User: The target is holo-[acyl-carrier-protein] synthase from Laribacter hongkongensis.

Target sequence: MIVGIGTDLAEVARFEQLLARHGQRVARRMLAAAELDEFARAADPARFLAKRFAAKEAFAKAAGTGVRAPVLLPAIAVTHDELGKPAFACSAVLHDWLTARGVQRMHVSISDERTHCLAFVVFEG

Starting minibinder sequence: GIEYIVIGDISDDDMAFLQEMVWLRAGLAPDTDATLIFIDDEDTGSLKVILETPEGKRVALEESKDGMTSMWPLN

Model: Every structure and every effect on binding here is a computational judgement from a model's view of the interface, not a measurement.

User: In the first round, is complex formation with the target favoured or disfavoured by D14G+E20G?

Model: Disfavoured, by prediction. Two acidic residues in the binder's first helix become glycine, which tends to destabilise helices. Neither design is placed reliably on the target, so contacts cannot explain the drop. The starting design remains the parent, the best so far.

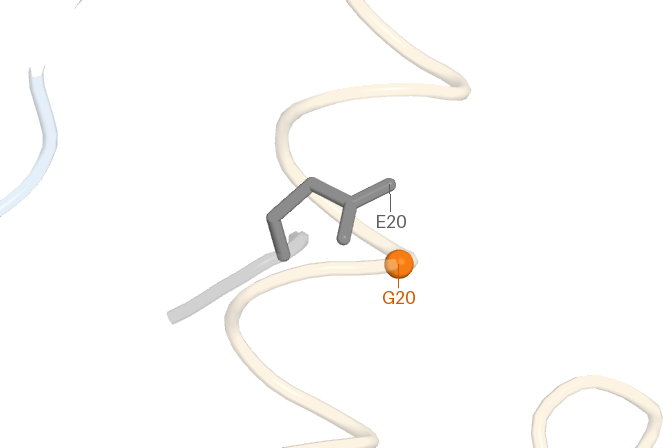
E20G, with the old binder overlaid on the new pose, shows the old side chain in gray and the new in orange, with no target residue (otherwise blue) near enough to draw. Dashes in these pictures mark polar contacts in a single prediction; the text follows the consensus of the predictions, so the two can differ.

User: Assess whether M21I damages binding.

Model: It doesn't; predicted binding is stable. This helix position stays hydrophobic but becomes branched. The binder's placement is still uncertain, and the parent stays.

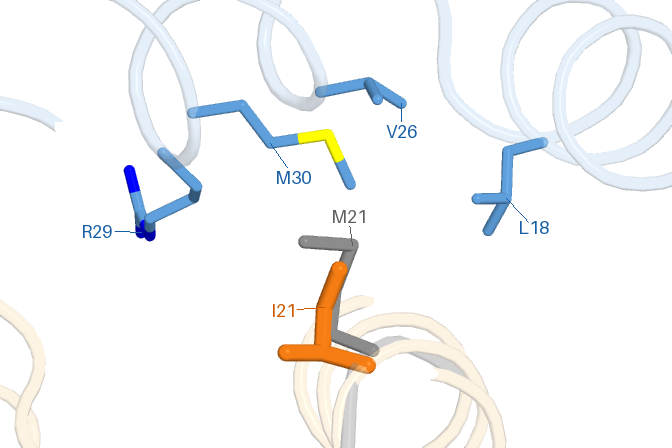
M21I is shown with target Leu18, Val26, Arg29 and Met30.

User: True or false: the F17Y variant would outperform the parent.

Model: False, the two are predicted to tie. Adding a hydroxyl to this aromatic ring on the helix leaves the docking unresolved, and the binder keeps Phe17.

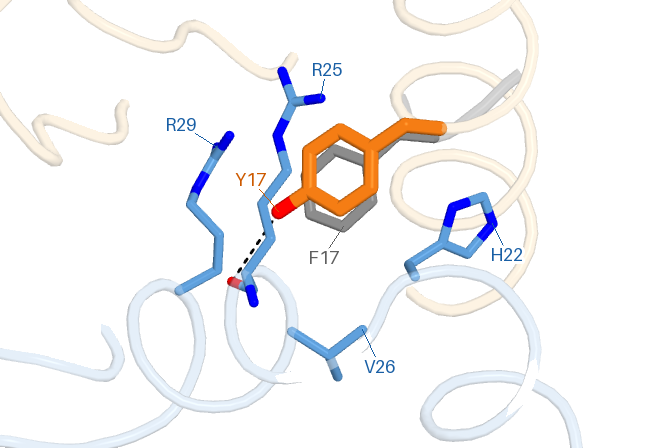
F17Y is shown with target His22, Arg25, Val26 and Arg29.

User: Would you expect D14E to loosen the binder's hold?

Model: No, the modelled hold is about the same. The helix keeps its negative charge on a longer side chain, still without a dependable pose. The mutation is not carried forward.

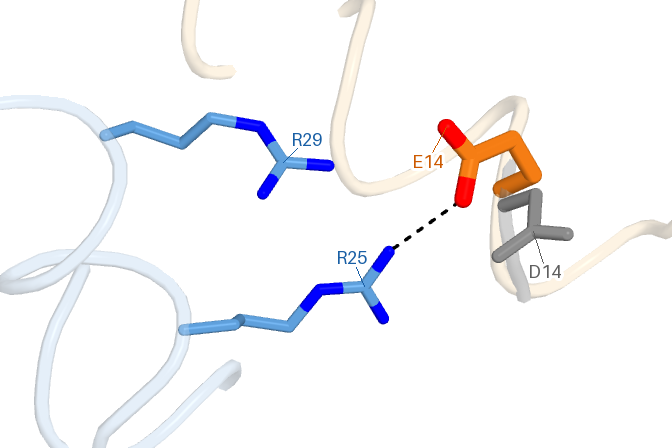
D14E appears beside target Arg25 and Arg29.

User: Does the W72Y variant retain less affinity than the parent?

Model: No, it retains roughly the same predicted affinity. A smaller aromatic on the binder's fifth strand does not settle where the binder sits, so Trp72 stays.

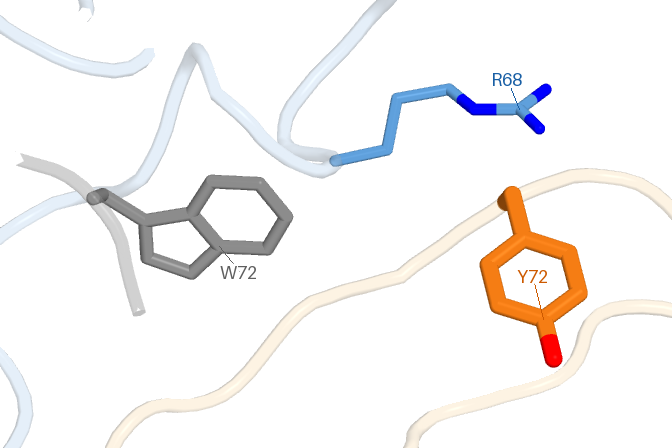
W72Y appears with target Arg68, the old binder overlaid on the new pose.

User: Is L24A+L74I harmful or helpful to the complex?

Model: Harmful, the prediction says, so neither mutation is kept. One trims a hydrophobic side chain on the helix, and the other reshapes a loop residue near the binder's end. There are no trustworthy contacts to compare, and the two effects cannot be separated.

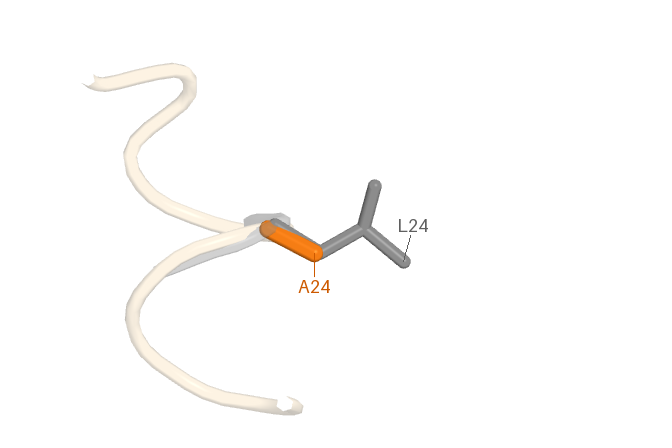
L24A is shown with the old binder overlaid on the new pose and no target residue within drawing range.

User: Is complex formation favoured or disfavoured by E20D?

Model: Strongly favoured, by prediction. Where the parent has no clear placement, this variant docks. Asp20 on the binder's helix forms a salt bridge with target Arg21, hydrogen-bonds to target His22, and rests against that histidine and target Leu18. The charge is unchanged, so the shorter side chain probably positions it better. This becomes the parent.

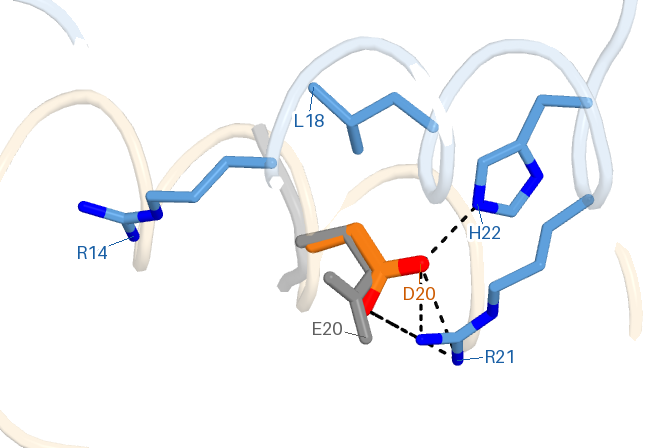
E20D is shown among target Arg14, Leu18, Arg21 and His22.

User: Assess whether D20A damages binding.

Model: It does; predicted binding suffers. Alanine still touches target Leu18 and His22, but the salt bridge and hydrogen bond vanish. Binder Arg25 also loses contact with target Val67, and binder Thr69 stops packing against target Arg29. Small size alone appears insufficient without the carboxylate, and Asp20 stays.

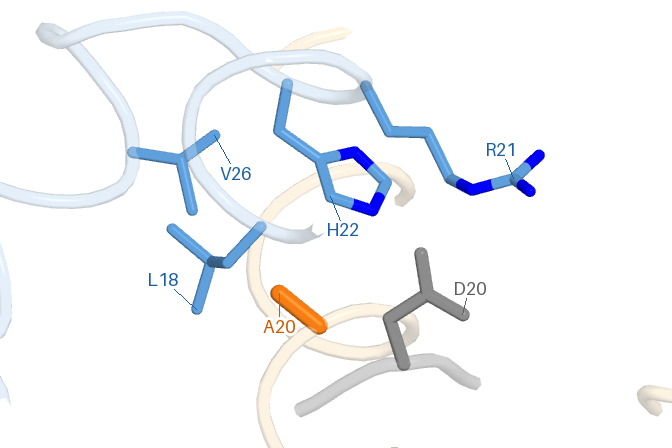
D20A is shown among target Leu18, Arg21, His22 and Val26.

User: True or false: the T69L variant would outperform the parent.

Model: True, it is predicted to bind better. On the fifth strand, leucine gives up threonine's hydrogen bond to target Arg29 but still lies against it. Binder Met21, Met68 and Trp72 gain contacts with target Leu18, Pro74 and Arg68 respectively, while binder Arg25 and Glu63 lose their packing against target Val67 and Arg29. The added nonpolar contact plausibly outweighs the losses. Leu69 joins the parent.

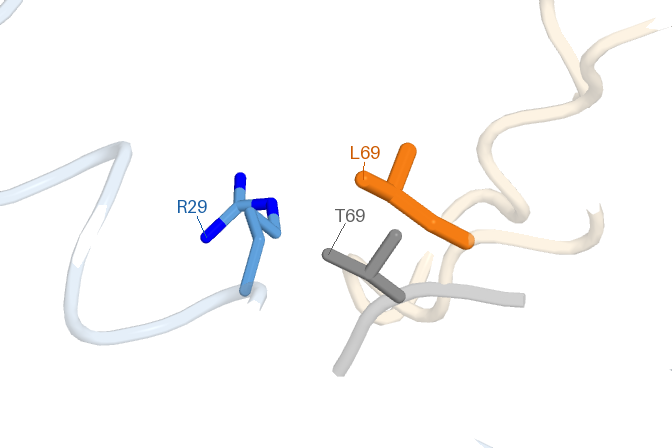
T69L appears beside target Arg29.

User: Would you expect F17D to loosen the hold?

Model: Yes, the modelled hold loosens greatly. The parent's Phe17 nestles among target His22, Arg25, Val26 and Arg29, whereas the variant has no reliable pose. Despite the nearby positive charges, this site seems to need a broad nonpolar surface, which can lie along the carbon stems of arginines. Phe17 stays.

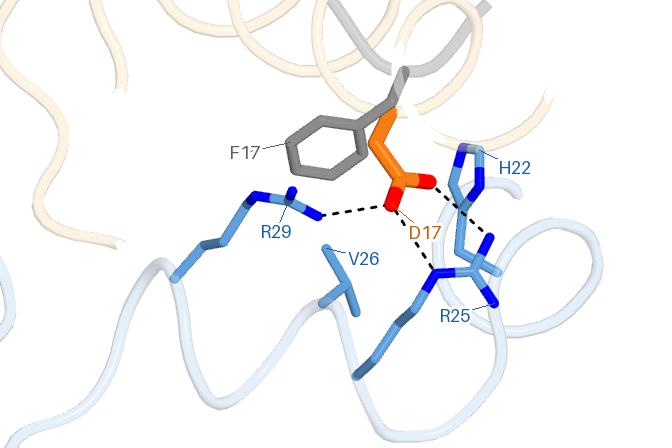
F17D is shown with target His22, Arg25, Val26 and Arg29.

User: Does the E63K variant retain less affinity than the parent?

Model: Yes, far less, as computed. Glu63 on the binder's fourth strand forms salt bridges with target Arg25 and Arg29. Lysine puts a positive charge beside both, probably turning attraction into repulsion. The parent is unchanged.

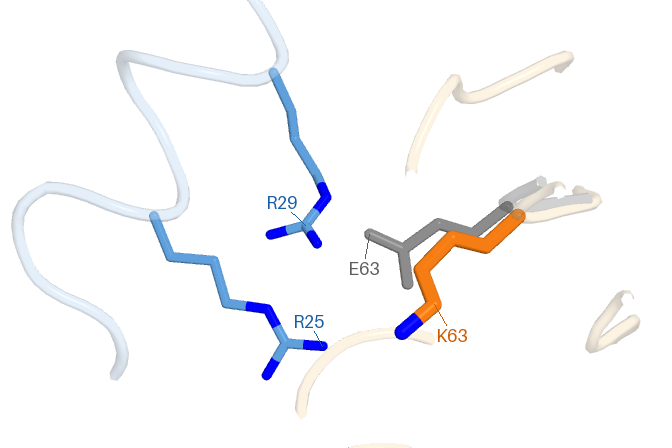
E63K appears beside target Arg25 and Arg29.

User: Is L69Y harmful or helpful to the complex?

Model: Harmful, in the prediction. Tyrosine contacts target Leu72 in place of Arg29. Binder Met68 loses target Leu72 and Pro74, and binder Met21 loses target Leu18, although binder Arg25 regains target Val67. The bulky ring may displace its neighbour Met68, and the parent keeps Leu69.

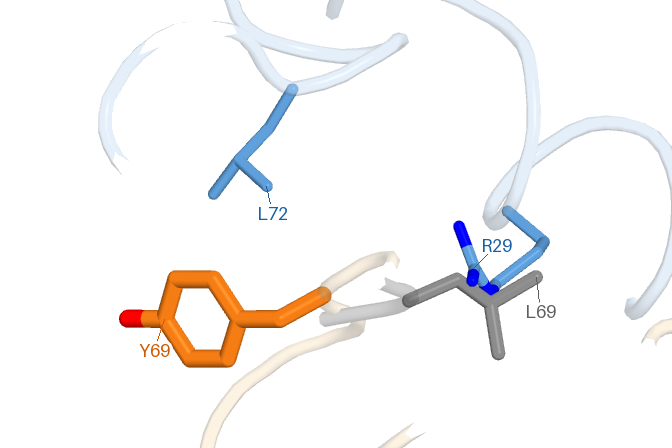
L69Y appears with target Arg29 and Leu72.

User: Is complex formation favoured or disfavoured by E63I?

Model: Disfavoured, by prediction. Isoleucine only grazes target Arg25 and Arg29, with neither salt bridge, and binder Met71 loses contact with target Leu73. Together with the lysine round, this suggests that removing the acid is costly and reversing its charge costlier. Glu63 stays.

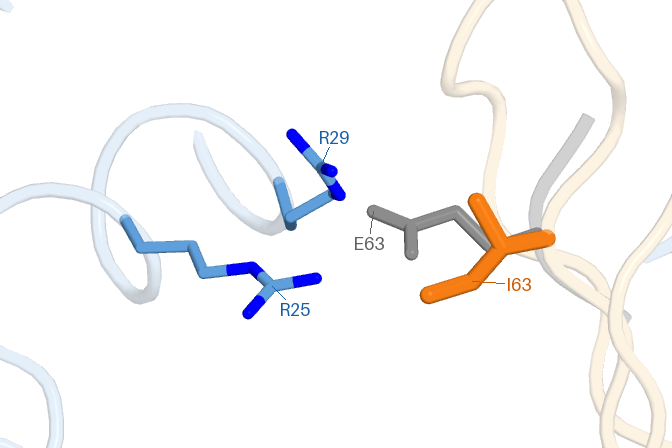
E63I is shown with target Arg25 and Arg29.

User: Assess whether F17K+R25L damages binding.

Model: It does; predicted binding suffers badly. Binder Lys17 keeps only target His22 from the ring's packing partners and brings like charge near target Arg29. Binder Asp14 and Glu63 lose their salt bridges to target Arg25, and binder Asp20 stops packing against target His22. Further along the helix, Leu25 trades arginine's salt bridge with target Glu57 for contact with target Phe53 and Val67. Lysine is the likelier culprit, but this round does not isolate it. Neither mutation is kept.

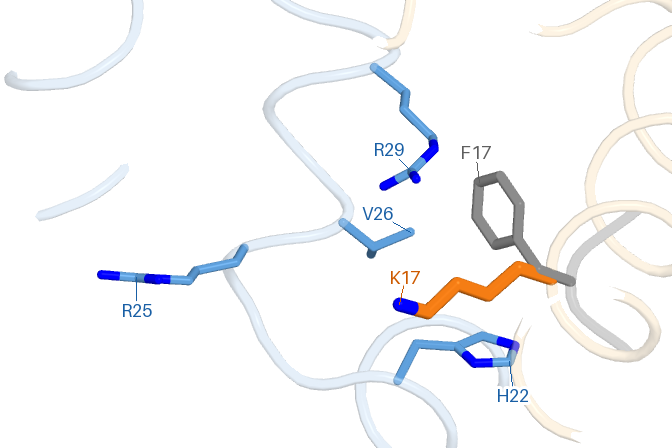
F17K is shown with target His22, Arg25, Val26 and Arg29.

User: True or false: the R25M variant would outperform the parent.

Model: True, it is expected to bind better. The salt bridge to target Glu57 goes, and methionine settles against target Phe53 and Val67. Binder Ser70 gains contact with target Arg68, while binder Met21 loses target Leu18 and binder Met71 loses its packing against target Val67 and Leu73. Covering this hydrophobic patch appears to be worth more than the charge pair. This is the new parent.

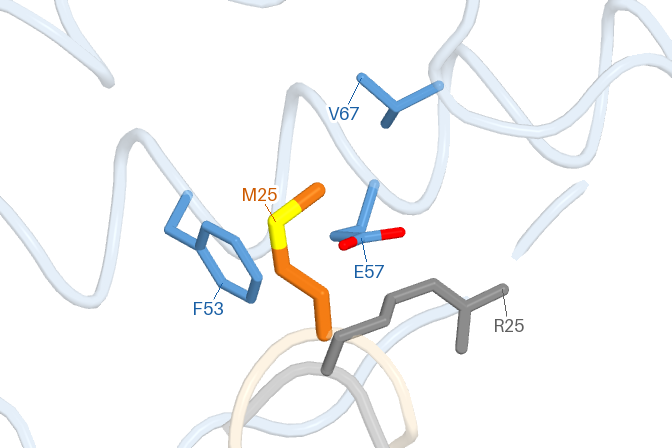
R25M is shown among target Phe53, Glu57 and Val67.

User: Would you expect W23F+E63D to loosen the hold?

Model: No, the modelled hold tightens. On the binder's helix, residue 23 only brushes target Arg14 with either ring. Binder Asp63 keeps the salt bridges to target Arg25 and Arg29 and adds packing against the latter, though binder Gly67 loses its backbone hydrogen bond to that arginine. The shorter acid may fit more snugly, but neither mutation can be credited alone. Both enter the parent.

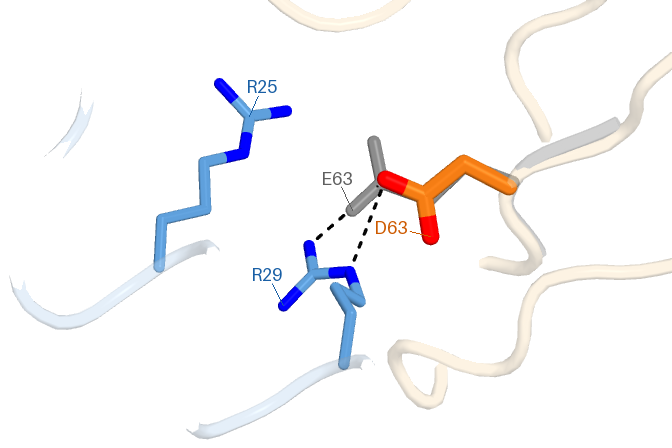
E63D appears beside target Arg25 and Arg29.

User: Does the A29V variant retain less affinity than the parent?

Model: No, its predicted affinity is about the same. This binder loop position hardly reaches target Arg14 with either side chain, so the extra bulk probably has little to act on. Ala29 stays.

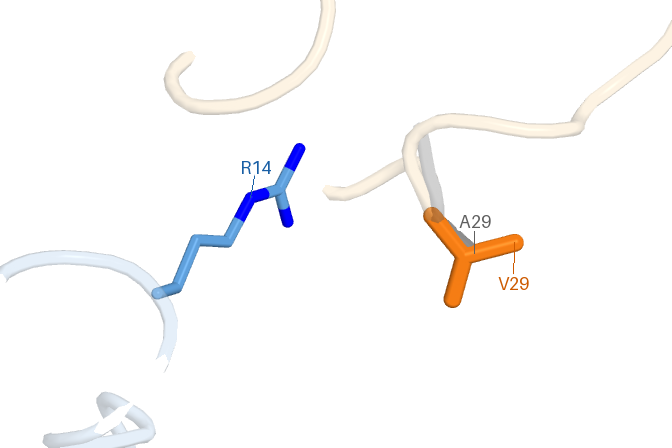
A29V appears with target Arg14.

User: Is P73Y harmful or helpful to the complex?

Model: Neither; it is predicted to be roughly neutral. Both proline and tyrosine on the fifth strand only skim target Arg68. Binder Met71 gains a backbone hydrogen bond to that arginine without evident benefit, and the parent stands.

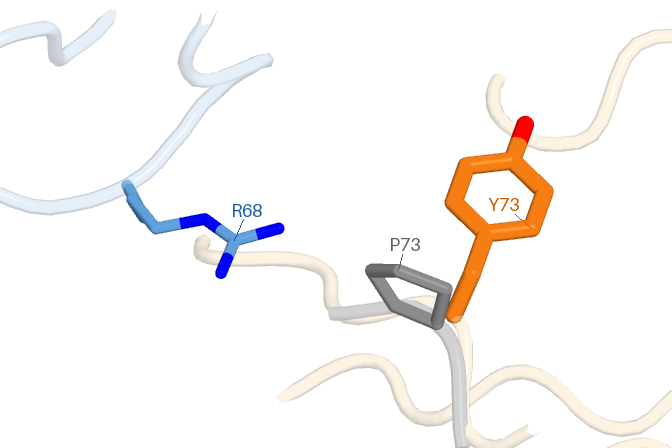
P73Y appears with target Arg68.

User: Is complex formation favoured or disfavoured by F17L+M21R?

Model: Strongly disfavoured, by prediction. In the parent, Phe17 fits among target His22, Arg25, Val26 and Arg29, and Met21 rests on target Met30. The variant cannot be placed reliably. Losing the ring and putting a positive charge at a nonpolar contact could each contribute, and neither mutation is kept.

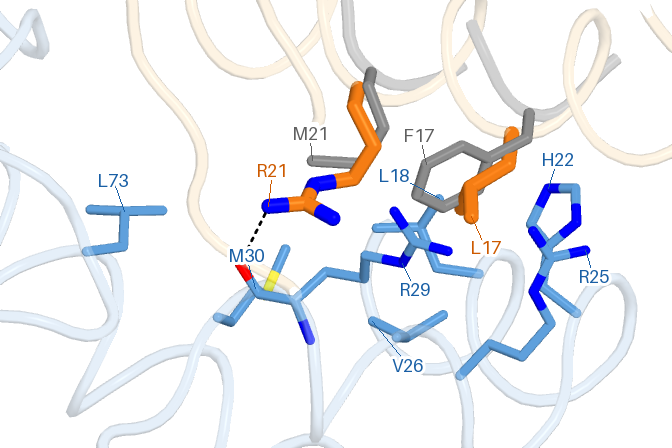
F17L+M21R is shown with target Leu18, His22, Arg25, Val26, Arg29, Met30 and Leu73.

User: Which design is best overall?

Model: The one carrying E20D+W23F+R25M+E63D+T69L, which has a confidently modelled interface and is predicted to bind far better than the start.

Its sequence: GIEYIVIGDISDDDMAFLQDMVFLMAGLAPDTDATLIFIDDEDTGSLKVILETPEGKRVALEDSKDGMLSMWPLN

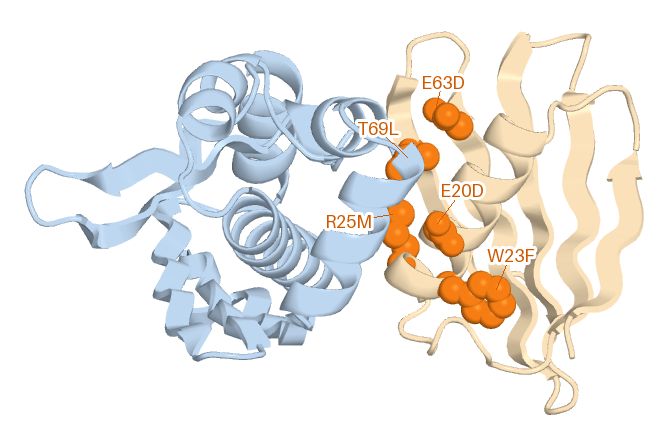
The whole final complex shows the target in pale blue and the binder in pale orange, with side chains that differ from the start as orange spheres.

User: What does this target want from a binder?

Model: The predictions favour acidic side chains facing the target's helical arginines: binder Asp14 against target Arg25, an acid at binder position 63 against target Arg25 and Arg29, and aspartate specifically at binder position 20 against target Arg21 and His22.

They also favour a nonpolar face on the binder's helix. Phe17 sits amid target His22, Arg25, Val26 and Arg29, Met21 meets target Met30, Leu24 meets target Arg14, Phe15 and Phe53, and Met25 covers target Phe53 and Val67. Just beyond, binder Leu28 makes a backbone hydrogen bond to target Arg14.

The binder's fifth strand completes the modelled interface. Met68 lies on target Leu72 and Pro74, a medium-sized hydrophobic Leu69 on target Arg29, and Ser70 and Trp72 on target Arg68, while Met71 pairs backbone to backbone with target Val67.

The predictions argue against positive charge near the target's arginines, a charged replacement for binder Phe17, removing the acid at binder position 20 or 63, and a bulky tyrosine at 69. Enlarging binder residues 29 and 73, at the fringe of the interface, brings no predicted gain.